# Side-chain changes in a minibinder against a Corallincola Nudix hydrolase

A helical tyrosine, able both to pack with its ring and to hydrogen bond through its hydroxyl, distinguishes this site on a Nudix hydrolase domain-containing protein from Corallincola. Glutamates and a hydrophobic patch lie nearby. The starting design was a 76-residue minibinder. All structures and binding outcomes here came from computation, not experiment.

Target sequence: MKYTKQPKDSRSPLVDVQFGVVPFVFDRNELKVVLITSRSNKKKWLFPKGHDEPHLSHKEVARTEAYEEAGLLGIVGAKRHAKSFSRLTGGRQRQLQFYPMEVTMLLRSWPEQAQRQRCIVSIPKALQLVQCRHLKQILLRMVNQLHTQEQAS

Starting binder: MKLKIYNPKYEENGYGEEGSIDDLTPEQRKELIKEIKSLLYAYETGNPIYKKANALFNEDTIKELREALEILEANQ

This is the structural model for those sequences.
């Protein structure tokens, strides 16, 4: 028996939205970013992110995931960058939204430390480590944003 | 006084990185104190908003946060 993919209550496209941060530091005037590994693939580097929560603002979700996944505390900036794309089966839309976060503390132990690695790297190295094109584009836009804000001041 | 910030090793650029509370602006210190207090309050009260973090509780993390807060408040 085969059903079509149109259950009555879910005909509308579902949007799978996640919020995260691009965590950055200035190390001796060099802009660097913090990456973590995927829990399922230790060779896959990405940024901390998670799903929306009913009682949290989007910035609060992003900040909380930075703490839980990456052991980072910091100041979350206002301007975010988003990427939307279709998932494979079902045609569902996935949306990733990332805020800049200026890191003020890196914890030595954190909730997901046993499942994830963390590193601080230069922008060129981050572009080599991050394999996802959408995350590379978010990183590049974030770097441009940070340079533009510095010049406008 | 320095608040030591440990950085996980990554062979090309990963190594321990030492930070100091003196490297933070007064506003950054204030916000860090506020964030640490919020996390400790959520842990102590079992706030359901932070249920994921509470379920993954790590005593070393809570000790680290309490020690950091003590240092930060002592140097305001």
């Amino acid at each position: 028996m085969k059903y079509t993919k149109q259950p009555k209550d879910s005909r509308s496209p579902l949007v799978d939205v996640q919020f995260g941060v691009v965590p950055f530091v200035f190390d001796r005037n060099e802009l660097k970013v913090v990456l973590i590994t995927s829990r399922s693939n230790k060779k896959k580097w990405l940024f901390p992110k998670g799903h929306d929560e009913p009682h949290l603002s989007h910035k609060e979700v992003a900040r909380t995931e930075a703490y839980e996944e990456a052991g980072l505390l910091g100041i979350v900036g206002a301007k975010r960058h988003a990427k939307s794309f279709s998932r494979l089966t079902g045609g569902r839309q996935r949306q990733l939204q990332f805020y800049p976060m200026e890191v003020t503390m890196l914890l030595r132990s954190w909730p997901e430390q046993a499942q994830r690695q963390r590193c601080i790297v230069s922008i060129p190295k981050a572009l080599q480590l991050v394999q996802c094109r959408h995350l590379k584009q978010i990183l590049l836009r974030m770097v441009n944003q940070l340079h533009t804000q510095e010049q406008a001041s | 006084m320095k608040l030591k910030i440990y950085n996980p090793k990554y062979e090309e650029n990963g190594y321990g990185e030492e930070g100091s509370i003196d490297d933070l602006t007064p506003e950054q210190r204030k916000e860090l104190i506020k964030e640490i207090k919020s996390l400790l309050y959520a842990y102590e009260t079992g706030n359901p908003i932070y249920k994921k973090a509470n379920a993954l509780f790590n005593e070393d993390t809570i000790k680290e946060l309490r020690e950091a807060l003590e240092i930060l408040e002592a140097n305001q």

Every change was made in the binder, and each mutant was built on and compared with the running best.

## Asn58Thr

Asn58, in a binder loop, grazed target Ser109 and Trp110. Predicted binding was essentially unchanged, and the change was not kept. Threonine made no lasting contact and the pose shifted, suggesting that the asparagine contributed little in this design.

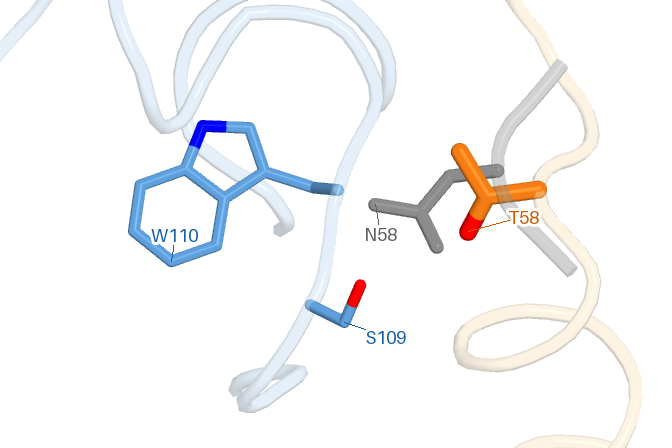
Asn58Thr near target Ser109 and Trp110, with the old side chain gray, the new one orange and target residues blue. In every panel, a dashed line is a polar contact in that particular model; only those that persist from model to model count as bonds in the text.

## Asn7Leu

Asn7, on the binder's first strand, lightly touched target Leu106, Arg118 and Ile120. The mutant ranked better and became the running best. Leucine only brushed Ile120, so the contacts did not explain the gain.

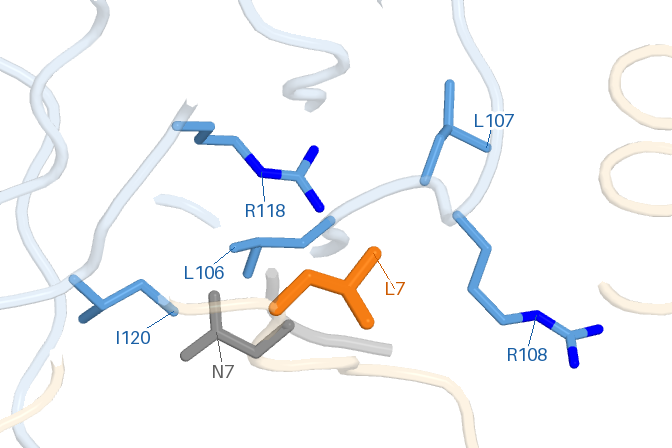
Asn7Leu with target Leu106, Leu107, Arg108, Arg118 and Ile120.

## Leu39Ile and Phe57Lys

Leu39, in the binder's first helix, packed against target Tyr67 and Leu73, and loop residue Phe57 also lay against Tyr67. Predicted binding was stronger, and both changes were carried forward.

Ile39 retained only Tyr67, while Lys57 had no persistent partner. In the shifted pose, binder Tyr50 reached target Tyr67 and binder Lys52 gained a salt bridge to target Glu69. This rearrangement may have outweighed the lost packing, but neither change could be credited alone.

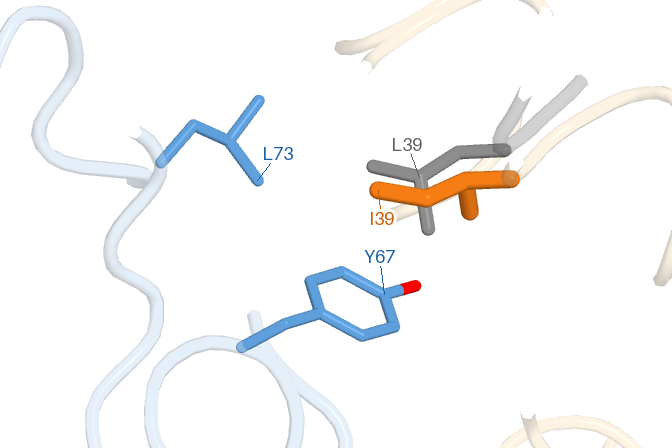
Leu39Ile with target Tyr67 and Leu73.

## Asn58Thr and Glu64Met

Asn58 now hydrogen bonded to target Ser109. Glu64, in the binder's third helix, packed against target Leu107 and Arg108 and bonded to the backbone of Arg108 and Ser109. This mutant ranked far worse, with no reliable pose. Methionine cannot replace a carboxylate's backbone hydrogen bonds, making it the likelier cause, although Asn58Thr had been neutral only in an earlier design.

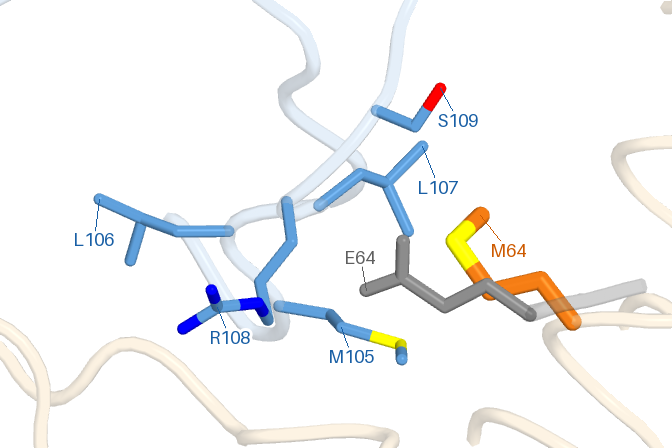
Glu64Met with target Met105 through Ser109.

## Tyr50Phe and Leu65Ala

Binder loop residue Tyr50 rested on target Thr64 and Tyr67, and Leu65, in the third helix, on target Leu107. Predicted binding was much weaker, and the binder could not be placed with confidence. Losing either the hydroxyl or the leucine's hydrophobic bulk could have been responsible.

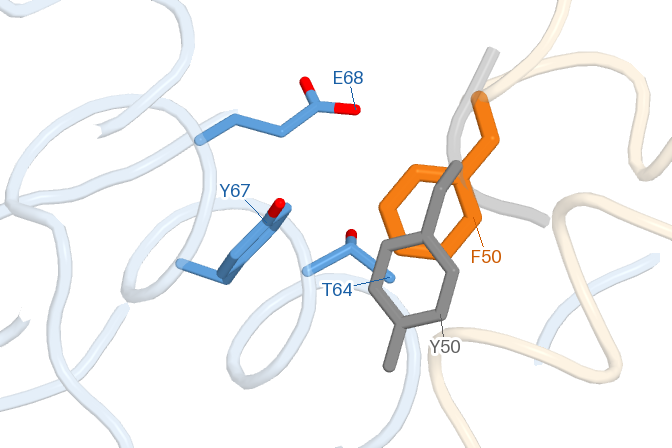
Tyr50Phe with target Thr64, Tyr67 and Glu68.

## Tyr6Val and Leu56Phe

Strand residue Tyr6 made a backbone hydrogen bond with target Leu106, while also packing against and bonding to target Arg108. Leu56, in the second helix, contacted target Pro111. The ranking held about level, and neither change was kept. Val6 preserved the backbone bond and packed against Leu106, and Phe56 still covered Pro111, suggesting some latitude at both positions.

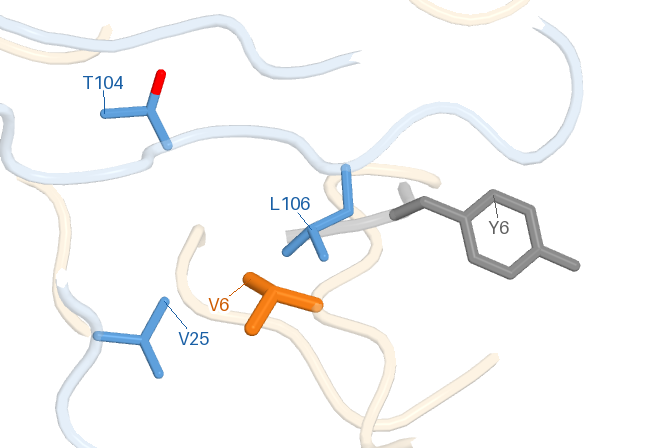
Tyr6Val, with the old binder laid onto the new pose, beside target Val25, Thr104 and Leu106.

## Lys52Trp and Asp60Thr

From the second helix, Lys52 formed salt bridges with target Glu65, Glu68, Glu69 and Glu112. Asp60, in the third, skimmed target Ser109. The pair ranked far worse. Thr60 packed against Ser109, but Trp52 found no stable contact, and several interactions elsewhere disappeared. Removing the positive charge from this acidic cluster probably dominated.

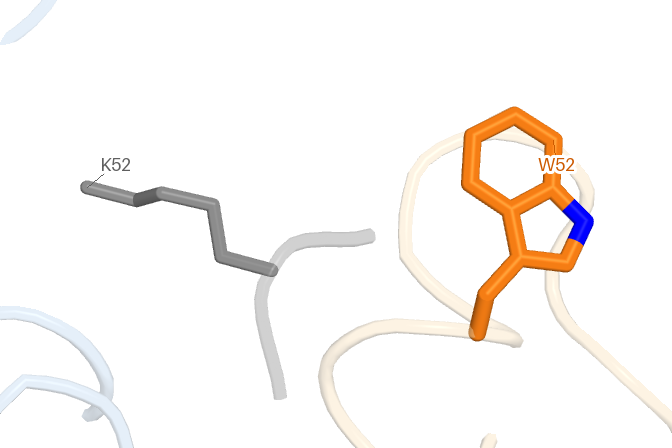
Lys52Trp, with the old binder laid onto the new pose and no target residue close enough to draw.

## Leu32Trp and Asn58Leu

Leu32, in the first helix, sat against target Leu73 and Met105, while Asn58 bonded to target Ser109. Predicted binding became far weaker, and no dependable pose emerged. Tryptophan may have been too large for the hydrophobic patch, though leucine at 58 also removed a hydrogen-bonding group.

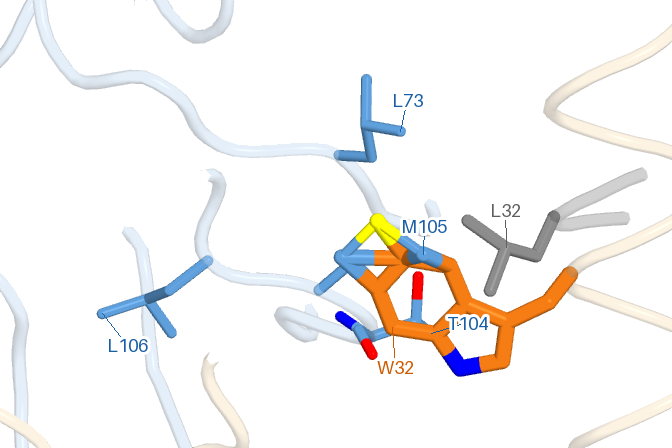
Leu32Trp with target Leu73, Thr104, Met105 and Leu106.

## Glu11Trp and Asn58Gln

Loop residue Glu11 made glancing contact with target Lys32, Ile120 and Val121, and Asn58 had its bond to target Ser109. The mutant ranked worse. Neither replacement engaged the target consistently, although binder Pro8 and Lys57 gained contacts with target Leu106 and Gln113, respectively. The longer glutamine may have misplaced the amide, but its effect was not isolated.

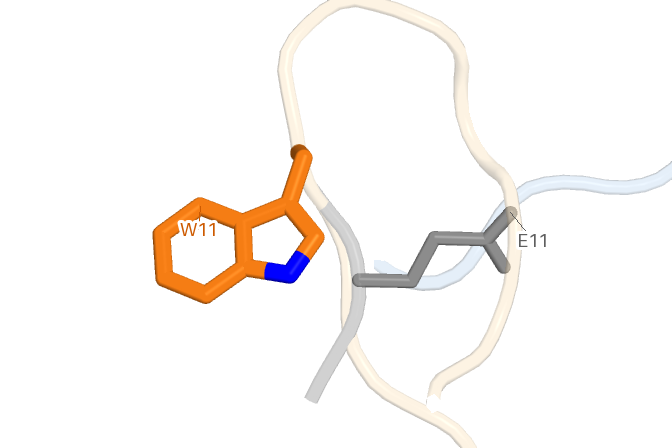
Glu11Trp, with the old binder laid onto the new pose and no target residue within drawing range.

## Leu32Phe and Leu56Trp

The original leucines contacted target Leu73 and Met105 (from position 32) and Pro111 (from 56). Predicted binding was far weaker, and the pose was uncertain. Position 56 had tolerated phenylalanine, so crowding at 32 seemed plausible, though the larger tryptophan at 56 could also have interfered.

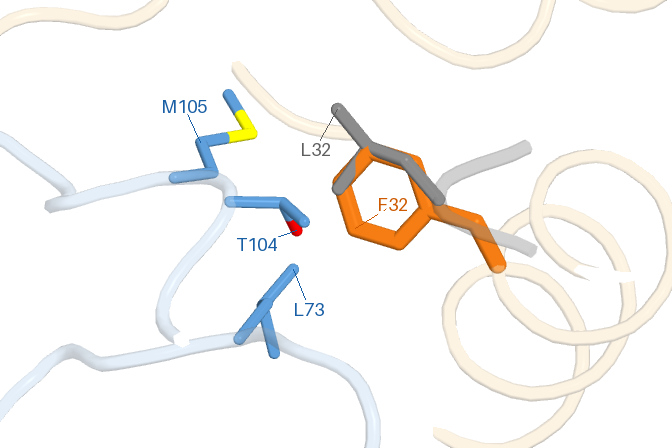
Leu32Phe with target Leu73, Thr104 and Met105.

## Leu32Tyr and Glu64Gln

Leu32 occupied the target's Leu73–Met105 patch, and Glu64 held the backbone of target Arg108 and Ser109. The ranking was much worse, without a trustworthy pose. Tyrosine brought bulk and a hydroxyl to a nonpolar surface, while glutamine kept the glutamate's shape but lost its charge. Either could have disrupted the interface.

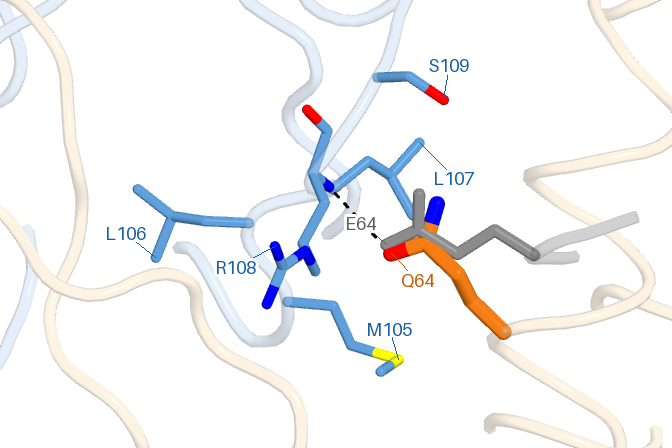
Leu32Tyr's companion change, Glu64Gln, with target Met105 through Ser109.

## Gly14Ser and Glu35Met

Loop residue Gly14 had no regular target contact. Glu35, in the first helix, packed against target Arg63 and Leu73 and hydrogen bonded to the backbone of target Gly74. Predicted binding was weaker. The pose moved, Ser14 remained unengaged, and Met35 preserved the packing without the hydrogen bond. That missing bond was a likely cost, though serine might also have altered the loop.

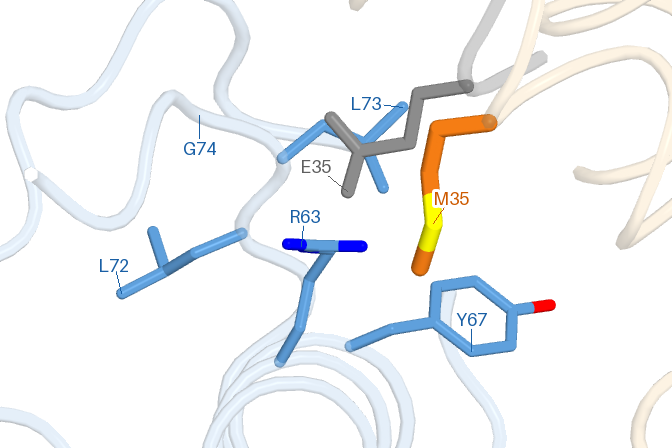
Glu35Met with target Arg63, Tyr67, Leu72, Leu73 and Gly74.

## Glu11His and Leu32Ile

Glu11 lay at the fringe of target Lys32, Ile120 and Val121, and binder Leu32 met target Leu73 and Met105. This combination ranked far worse. His11 made no lasting contact, and Ile32 moved to target Thr104 in a shifted pose that lost the hydrogen bonds from binder Glu35 and Asn58. Since isoleucine matches leucine in size, shape may matter here as well as bulk.

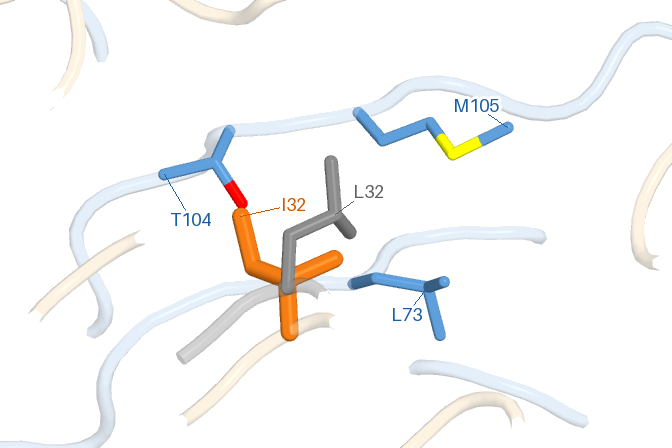
Leu32Ile with target Leu73, Thr104 and Met105.

## Tyr10Phe and Glu35Lys

Loop residue Tyr10 leaned on target Asp27, while Glu35 contacted target Arg63, Leu73 and the Gly74 backbone. Predicted binding weakened sharply. Phe10 added packing against target Lys32 and Ile120, but Lys35 retained only Arg63. Losing the backbone bond, as with methionine, and placing a positive charge beside arginine probably explained the large drop.

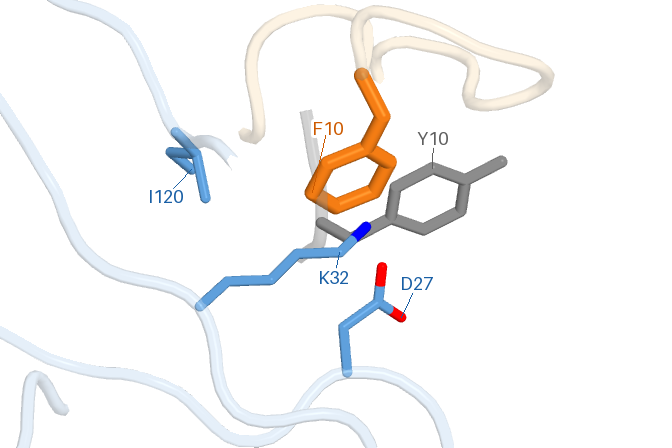
Tyr10Phe, with the old binder laid onto the new pose, beside target Asp27, Lys32 and Ile120.

## Glu64Trp

Glu64 lay along target Leu107 and Arg108, bonding to the Arg108 and Ser109 backbone. Alone, this change ranked far worse and left no credible pose. Together with the methionine and glutamine mutants, it suggested that this target loop favors a carboxylate facing its backbone, although tryptophan's bulk may have contributed.

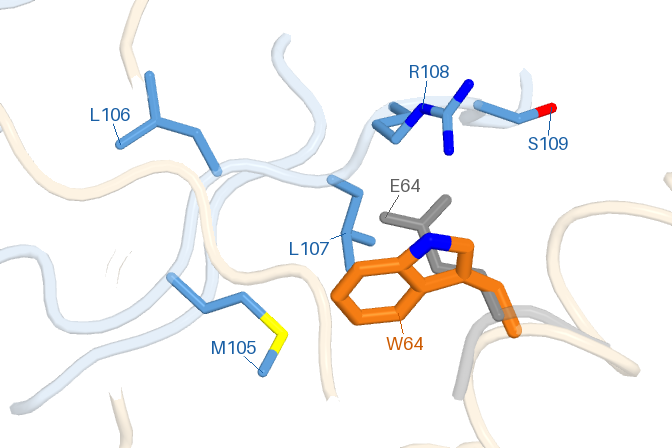
Glu64Trp with target Met105 through Ser109.

## Tyr6Glu and Ile39Phe

Tyr6 engaged target Arg108 and the Leu106 backbone, and Ile39 packed against target Tyr67. Predicted binding was much weaker, and the binder's placement was unresolved. Unlike the tolerated valine, glutamate put a charge near hydrophobic Leu106, while phenylalanine may have crowded Tyr67. The effects could not be separated.

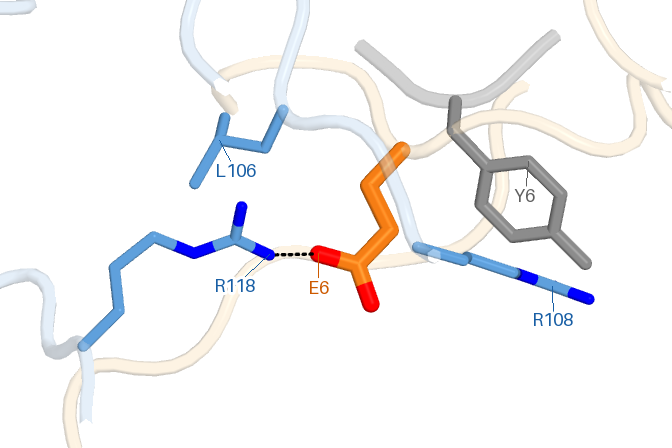
Tyr6Glu with target Leu106, Arg108 and Arg118.

## Leu24Ala and Lys52Asn

Loop residue Leu24 touched target Thr104, and Lys52 bridged the target's glutamate cluster. The mutant ranked far worse. Neither new side chain held a contact, although binder Lys51 formed a salt bridge with target Glu65. As with tryptophan, the missing charge at 52 was the likely cause, and the neighboring lysine apparently could not compensate.

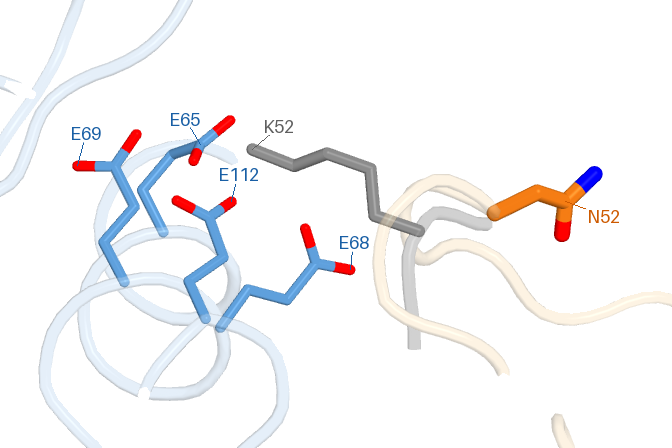
Lys52Asn with target Glu65, Glu68, Glu69 and Glu112.

## Leu3Lys and Thr61Asn

Loop residue Leu3 had no sustained target contact. Thr61, in the third helix, packed against target Tyr67, Ser109 and Trp110, hydrogen bonding to Ser109 and to the backbone of Ser109 and Trp110. Predicted binding was stronger, and this mutant became the running best.

Lys3 remained unengaged. Asn61 kept the packing and the Ser109 backbone bond, trading the other bonds for one to Tyr67. Binder Gly14 gained a backbone bond to target Arg118, while binder Leu24 left target Thr104 and binder Asn58 released Ser109. The amide's link between the target's helix and loop may have helped, but it was not tested alone.

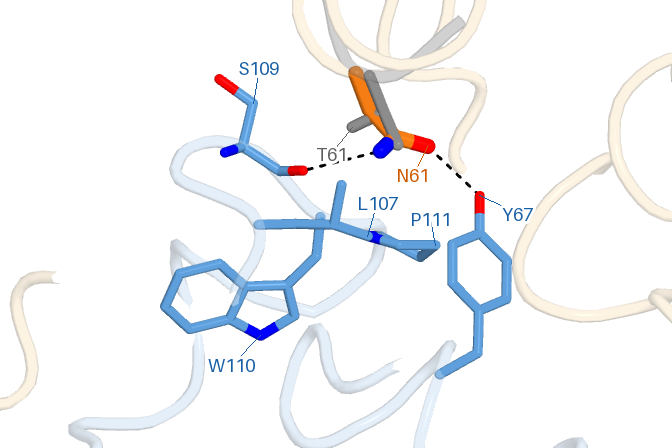
Thr61Asn with target Tyr67, Leu107, Ser109, Trp110 and Pro111.

## The overall best design

The best design combined Leu3Lys, Asn7Leu, Leu39Ile, Phe57Lys and Thr61Asn. It ranked far better than the start and had a confidently predicted interface.

Final binder: MKKKIYLPKYEENGYGEEGSIDDLTPEQRKELIKEIKSILYAYETGNPIYKKANALKNEDNIKELREALEILEANQ

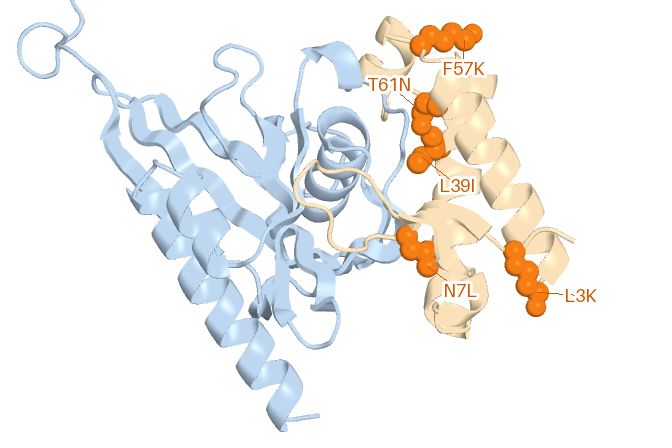
The final complex, with the target pale blue, the binder pale orange and side chains differing from the start as orange spheres.

## What the target wants from a binder

The predictions favored matched polar groups around closely fitted hydrophobic packing. Binder position 52 called for a lysine facing the target's glutamates, and positions 64 and 35 for glutamates bonding to the target backbone at Arg108–Ser109 and Gly74, respectively. Leucine suited binder position 32, against target Leu73 and Met105. Around target Tyr67, the best design placed Ile39, Tyr50 and Leu65 for packing and Asn61 for hydrogen bonding. Its strand kept a backbone bond from position 6 to target Leu106.

The predictions argued against removing the charge at binder positions 35, 52 or 64, reversing it at 35, or placing aromatic or beta-branched residues at 32. Only Glu64 among these was changed in isolation, so the other preferences remained inferences from paired changes.